# Nanobody variants against an HPt domain-containing protein

The target is an HPt domain-containing protein from Gammaproteobacteria.

Target sequence: MNKPASLVVLDLAILIDMYGDDSADTICPALSRFRSEASKYINQLQHAVVQQDHAEIARLTHSLKSMAGLIGACQLMEWSQLVEQAAKQRDQTMLANHLPELTTIWAALQTELASSLLLYGSADA

Starting nanobody, numbered sequentially along the chain: QLQLVESGGGLVQAGGSMRLSCAASRNISTYVSGWHRQAPGKQRELVAKITGSSTNYADSVKGRFTISRDNTKNTVYLQMNSLKVEDTAVYYCAAVGKSSGEQYWGQGTQVTVSS

Folding the sequences together gives this model.
Amino acid sequence: MNKPASLVVLDLAILIDMYGDDSADTICPALSRFRSEASKYINQLQHAVVQQDHAEIARLTHSLKSMAGLIGACQLMEWSQLVEQAAKQRDQTMLANHLPELTTIWAALQTELASSLLLYGSADA
Amino acid sequence: QLQLVESGGGLVQAGGSMRLSCAASRNISTYVSGWHRQAPGKQRELVAKITGSSTNYADSVKGRFTISRDNTKNTVYLQMNSLKVEDTAVYYCAAVGKSSGEQYWGQGTQVTVSS
């Protein structure tokens, strides 16, 4: 069994270093934009997997890798890189091993994103 | 749309205990929940949060406060023991949807710790 747990689910230091700012006004919109865009790409990816469309899988995971890297979603970034490469090479063994992991990786990330938004929360109602 | 209503605040002597409750208008299992507090003249701070069975606490309350959740009652609790005057604040229940990222807050409940 691979141990993706050796990678963090969400490392906000990466995002904070990029903006040079750890305020809620900077962090919360970035996390929210990522959640919205990543959800859209993951939905499209699930369709591409059903269609066995390797080119589309590679394109979508390339974008997910870039988005995940910007906010410090290290597990999703590594997963995306592995699947992108496997799709480009039509490596069915790697795809079969790693494609099913997405649900768990995404759910863990969604929980950490919500936890981070709670931490940085505003009293503005 | 999630509604959060806090209860259980009031006046307590230093060293005493108090339990806050946060009733949610619907199932909270898909949310990360927590408690913030804001003392007079201070910035609001996260006191405790709960994600499934995982909990996290501010250093100033570790060992004294316990957050818990009862999903069958849609309620989040904050048990506060060994209360100190510096724990005096308005306590706010908060929740963030795991899928939506939407943030919800209660109106707050006052906790006053007297010496």

All structures and binding outcomes here are predictions, with no experiment behind them.

## The CDRs around target Ala114 and Leu118

The binder is changed by Val32→Phe + Lys49→Val + Lys98→Leu, and predicted binding is greatly impaired. Originally, Val32 in CDR1 rests against target Ala114 and Ser115, Lys49 in CDR2 meets target Leu118, and Lys98 in CDR3 only skims the surface. The variant has no reliable pose, so crowding by phenylalanine is only a possibility.

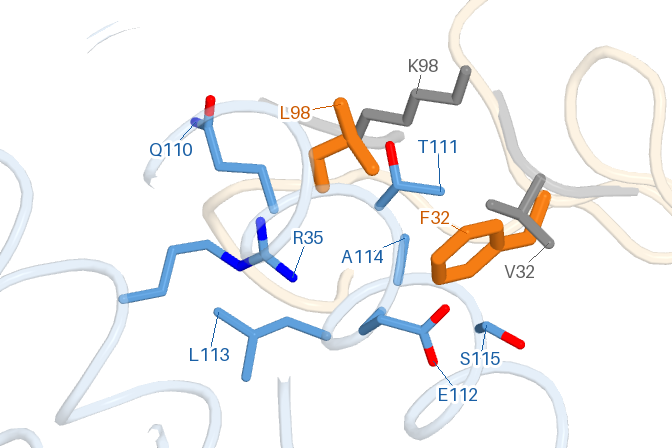
Val32→Phe + Lys98→Leu is overlaid on the earlier pose near target Thr111 and Ala114, with old side chains gray, new ones orange and target residues blue. The close-ups each come from a single predicted structure, whose polar contacts are dashed; the text goes by what most predictions agree on, which may be fewer bonds.

Once Val96→His + Gly97→Trp + Lys98→Phe is introduced, the modelled interaction weakens sharply. Val96 in CDR3 normally sits against target Ala114, Leu117 and Leu118, while its two neighbours contribute little contact. No dependable pose remains, perhaps because three consecutive rings cannot fit against the helix.

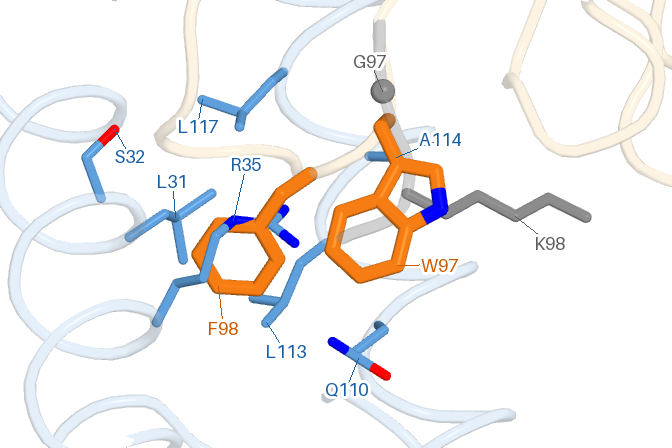
Gly97→Trp + Lys98→Phe is overlaid on the earlier pose near target Arg35 and Ala114.

With Ser33→Asn + Val96→Ile in place, the binder is predicted to fall far below the working design. Ser33 in CDR1 only grazes target Leu118, whereas Val96 lies against the hydrophobic patch. Isoleucine keeps that chemistry but may be too large; without a trustworthy pose, neither replacement can be singled out.

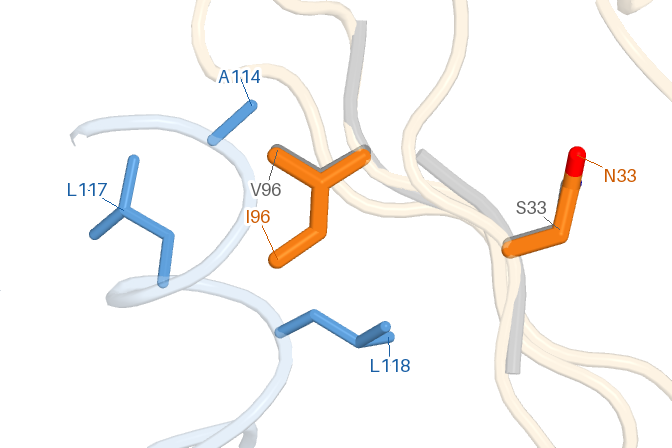
Ser33→Asn + Val96→Ile is overlaid on the earlier pose near target Leu117 and Leu118.

According to the model, Ser33→Met + Gly34→Ile + Thr51→Asn likely diminishes binding greatly. Binder Ser33 and Gly34 border target Leu118, and Thr51 in CDR2 touches target Thr111. The variant cannot be placed with confidence, possibly because a branched side chain at 34 takes space the leucine needs.

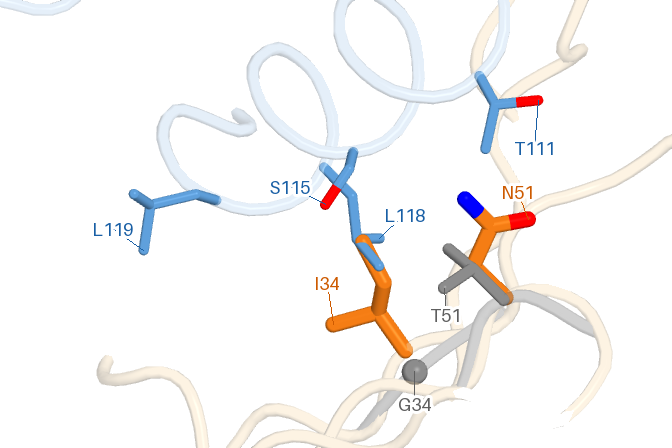
Gly34→Ile + Thr51→Asn is overlaid on the earlier pose near target Thr111 and Leu118.

The computed effect of Gly34→Leu + Ser99→Gly + Gln103→Tyr is much reduced target engagement. In the working design's CDR3, Ser99 brushes target Arg35 and Gln110, and Gln103 hydrogen-bonds to the backbone of target Leu117. No convincing complex emerges, and bulk at binder position 34 is again a suspect.

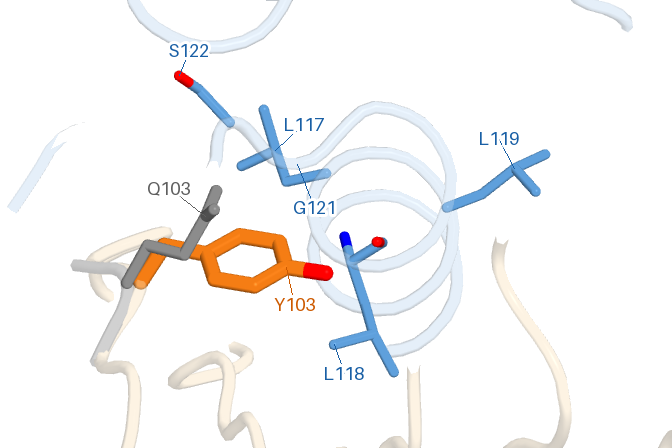
Gln103→Tyr is overlaid on the earlier pose near target Leu117 and Gly121.

The binder receives Val32→Phe + Thr51→Pro + Gly101→Lys, and a large predicted impairment follows. Binder Val32 and Thr51 normally contact the target helix, while Gly101 in CDR3 lightly meets target Arg35 and Leu117. The new pose is uncertain; phenylalanine may crowd the helix, or lysine may repel the arginine.

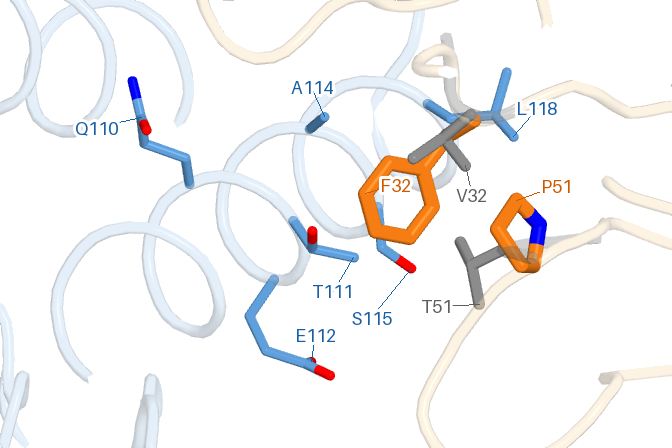
Val32→Phe + Thr51→Pro is overlaid on the earlier pose near target Thr111 and Ser115.

Once Ser33→Thr + Gly34→Ala is introduced, the predicted interaction becomes far weaker. Each replacement adds just a methyl group at a binder position bordering target Leu118, yet no reliable pose survives. This suggests very little spare room, or a backbone that needs glycine.

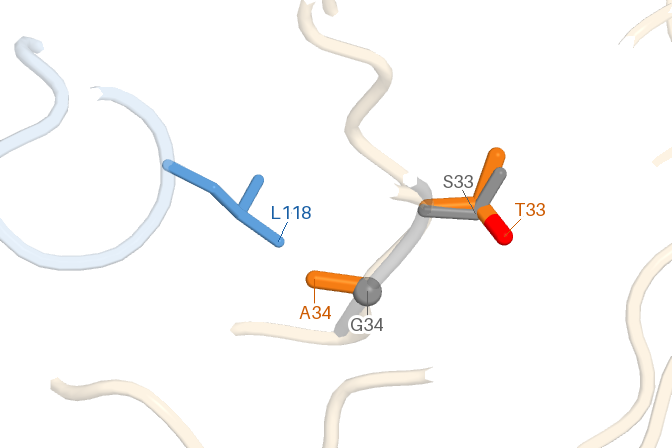
Ser33→Thr + Gly34→Ala is overlaid on the earlier pose beside target Leu118.

## CDR3 and its neighbours along the target helix

With Ala94→Ile + Ser100→Gln + Gly101→Trp in place, the binder is expected to underperform the working design by a wide margin. Binder Ala94 only grazes target Leu118, and Ser100 and Gly101 skim target Arg35. All three grow, which may distort CDR3, but the pose is too uncertain to tell.

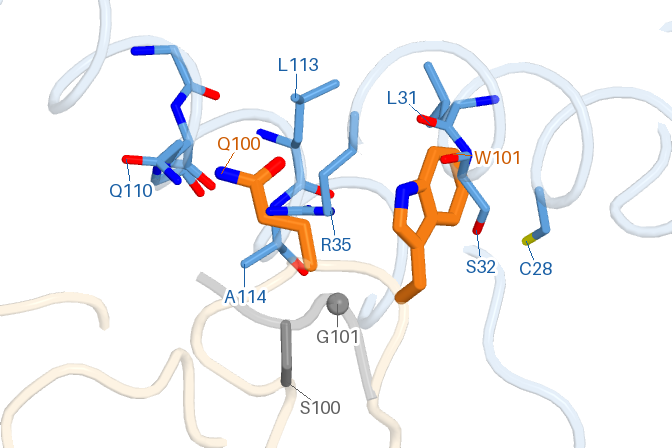
Ser100→Gln + Gly101→Trp is overlaid on the earlier pose near target Leu31 and Arg35.

According to the model, Lys98→Ile + Gln103→Tyr likely enhances binding greatly. Where lysine made only glancing contact, Ile98 settles against target Gln110 and Thr111. Tyr103 trades glutamine's hydrogen bond to the target Leu117 backbone for one to the Leu118 backbone, and lies against both leucines and Gly121. Better packing at either position could explain the gain. This variant becomes the working design.

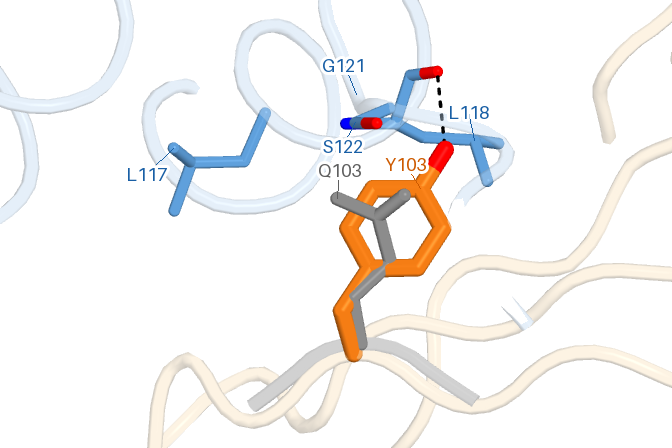
Gln103→Tyr is shown beside target Leu117, Leu118 and Gly121.

The predicted effect of Val32→Tyr + Val96→Ile is a steep drop in engagement. Together, the two binder valines cover target Ala114, Ser115, Leu117 and Leu118. Enlarging both leaves no credible pose, consistent with a snug fit that suits short side chains.

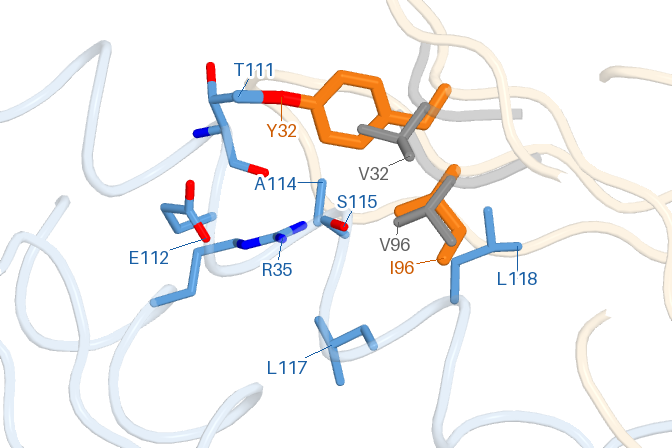
Val32→Tyr + Val96→Ile is shown near target Ala114, Ser115 and Leu118.

The binder is changed by Ser33→Arg + Tyr103→Leu, with essentially no net effect on predicted binding. Arg33, like serine, hardly reaches target Leu118. Leu103 keeps the contact with target Gly121 but gives up tyrosine's hydrogen bond and packing against the leucines, suggesting these are dispensable. Neither replacement is kept.

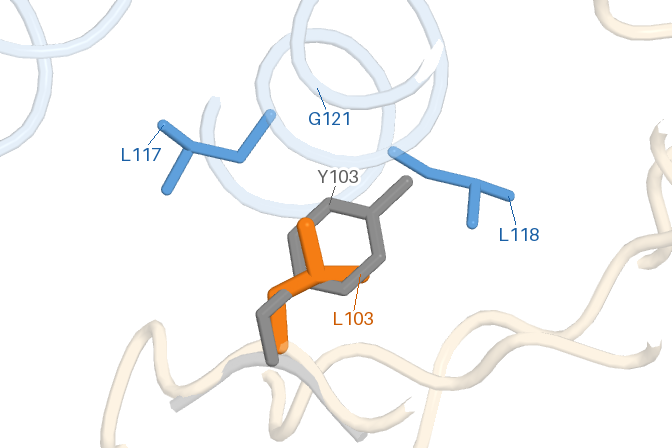
Tyr103→Leu is shown beside target Leu117, Leu118 and Gly121.

## Target Arg35 and the end of the helix

With Thr51→Val + Ser100→Thr + Tyr103→Gln in place, the binder is predicted to outperform the working design. Val51 fits against target Thr111, which threonine only brushes in that design, so exchanging a hydroxyl for a methyl may help. Thr100 retains serine's backbone hydrogen bond to target Arg35. Gln103 rests on target Leu117 without tyrosine's other contacts, and binder Lys49 shifts from target Leu118 to Ser115. All three replacements carry forward, their separate contributions unresolved.

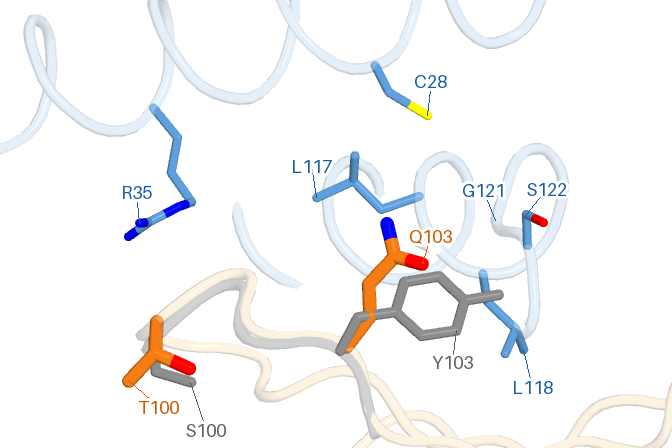
Ser100→Thr + Tyr103→Gln is shown near target Arg35 and Leu117.

By the model's account, Ser99→Met + Thr100→Pro likely diminishes binding severely. Both binder positions normally hydrogen-bond to target Arg35 through their backbones. The variant has no dependable pose; proline may bend the loop away from the shape those bonds require.

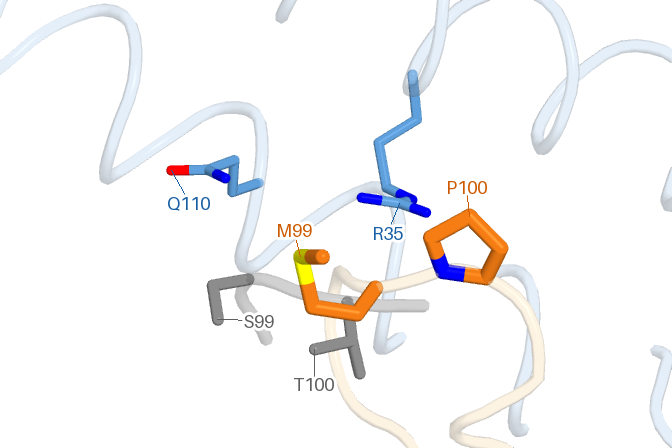
Ser99→Met + Thr100→Pro is overlaid on the earlier pose near target Arg35 and Gln110.

For Ser33→Met + Gln103→Leu, computed engagement is comparable to the working design. Position 33 stays at the fringe of target Leu118, position 103 moves its contact from target Leu117 to Gly121, and binder Trp105 loses its hydrogen bond to the target Ser122 backbone. Both replacements appear tolerated, but neither is retained.

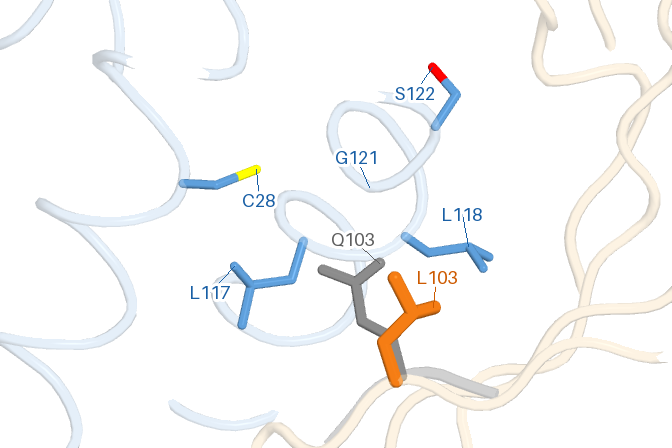
Gln103→Leu is shown near target Leu117, Gly121 and Ser122.

The binder takes Gly34→Ile + Gly101→Gln, and a large loss of predicted binding follows. Gly34 lightly touches target Leu118, as Gly101 does target Arg35 and Leu117. With side chains added, no reliable pose is found, so at least one glycine may supply needed space or flexibility.

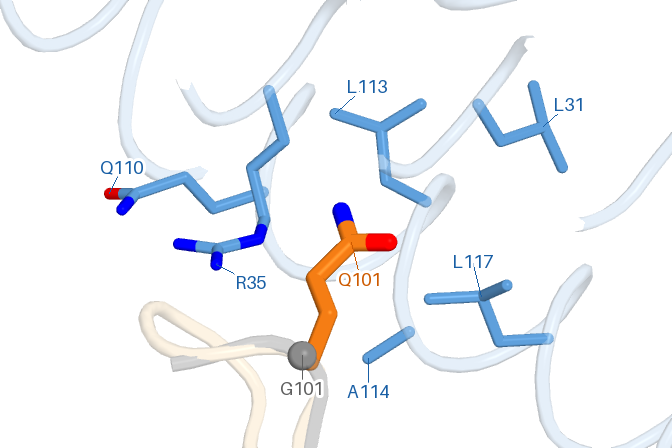
Gly101→Gln is overlaid on the earlier pose near target Arg35 and Leu117.

Once Ser33→Tyr + Ser99→Arg + Gln103→Asp is introduced, the modelled interaction weakens greatly. Tyr33 remains peripheral, and Arg99 keeps the backbone bond to target Arg35, though it may bring like charges together. The shorter Asp103 leaves target Leu117 and only grazes Ser122. Binder Lys49, Val51 and Trp105 lose packing against target Ser115, Thr111 and Ser122, respectively. New contacts from binder Val32 to target Leu118 and binder Ile98 to target Thr111 apparently do not compensate.

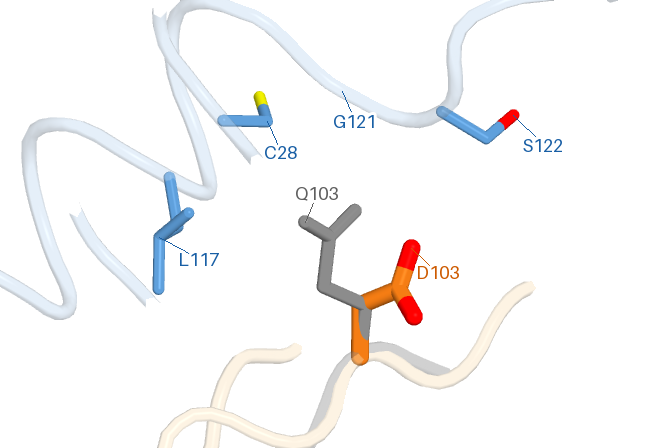
Gln103→Asp is shown near target Leu117, Gly121 and Ser122.

## The whole interface

The best design carries Thr51→Val + Lys98→Ile + Ser100→Thr, with position 103 back at glutamine. It is predicted to bind far better than the start, with moderate confidence in its interface.

Final sequence: QLQLVESGGGLVQAGGSMRLSCAASRNISTYVSGWHRQAPGKQRELVAKIVGSSTNYADSVKGRFTISRDNTKNTVYLQMNSLKVEDTAVYYCAAVGISTGEQYWGQGTQVTVSS

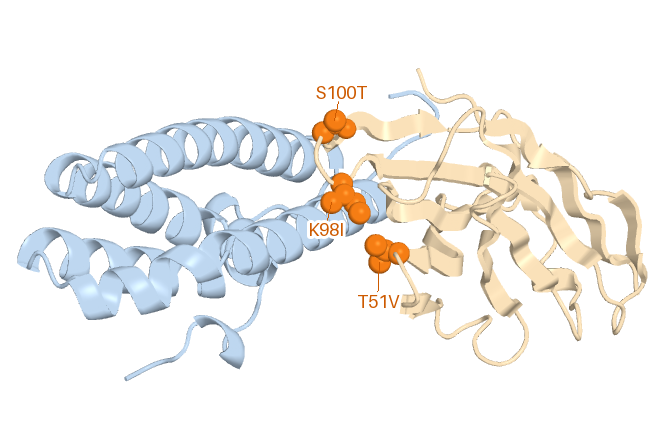
The final complex shows the target in pale blue and the binder in pale orange, with side chains that differ from the start as orange spheres.

The predictions favor compact hydrophobic side chains along the target helix from Gln110 to Leu119: valines at binder positions 32, 51 and 96, Ile98, and framework Leu46 against the target's Leu118 and Leu119. Hydrogen bonds surround this patch, from binder His36 to the target Leu118 backbone, binder Lys49 to target Ser115, and the binder backbone at 99 and 100 to target Arg35. Framework Trp105 and Arg44 cover the target loop from Gly121 to Ala123.

Binder position 33 appears to tolerate arginine or methionine, and 103 accepts glutamine, tyrosine or leucine. The predictions disfavor variants with rings at 32, larger residues at 96, any tested side chain at 34 or 101, proline at 100, or arginine at 99 alongside aspartate at 103. Each appears only in combination with other replacements, so these cautions are inferences, but together they point to a close fit with little room for added bulk.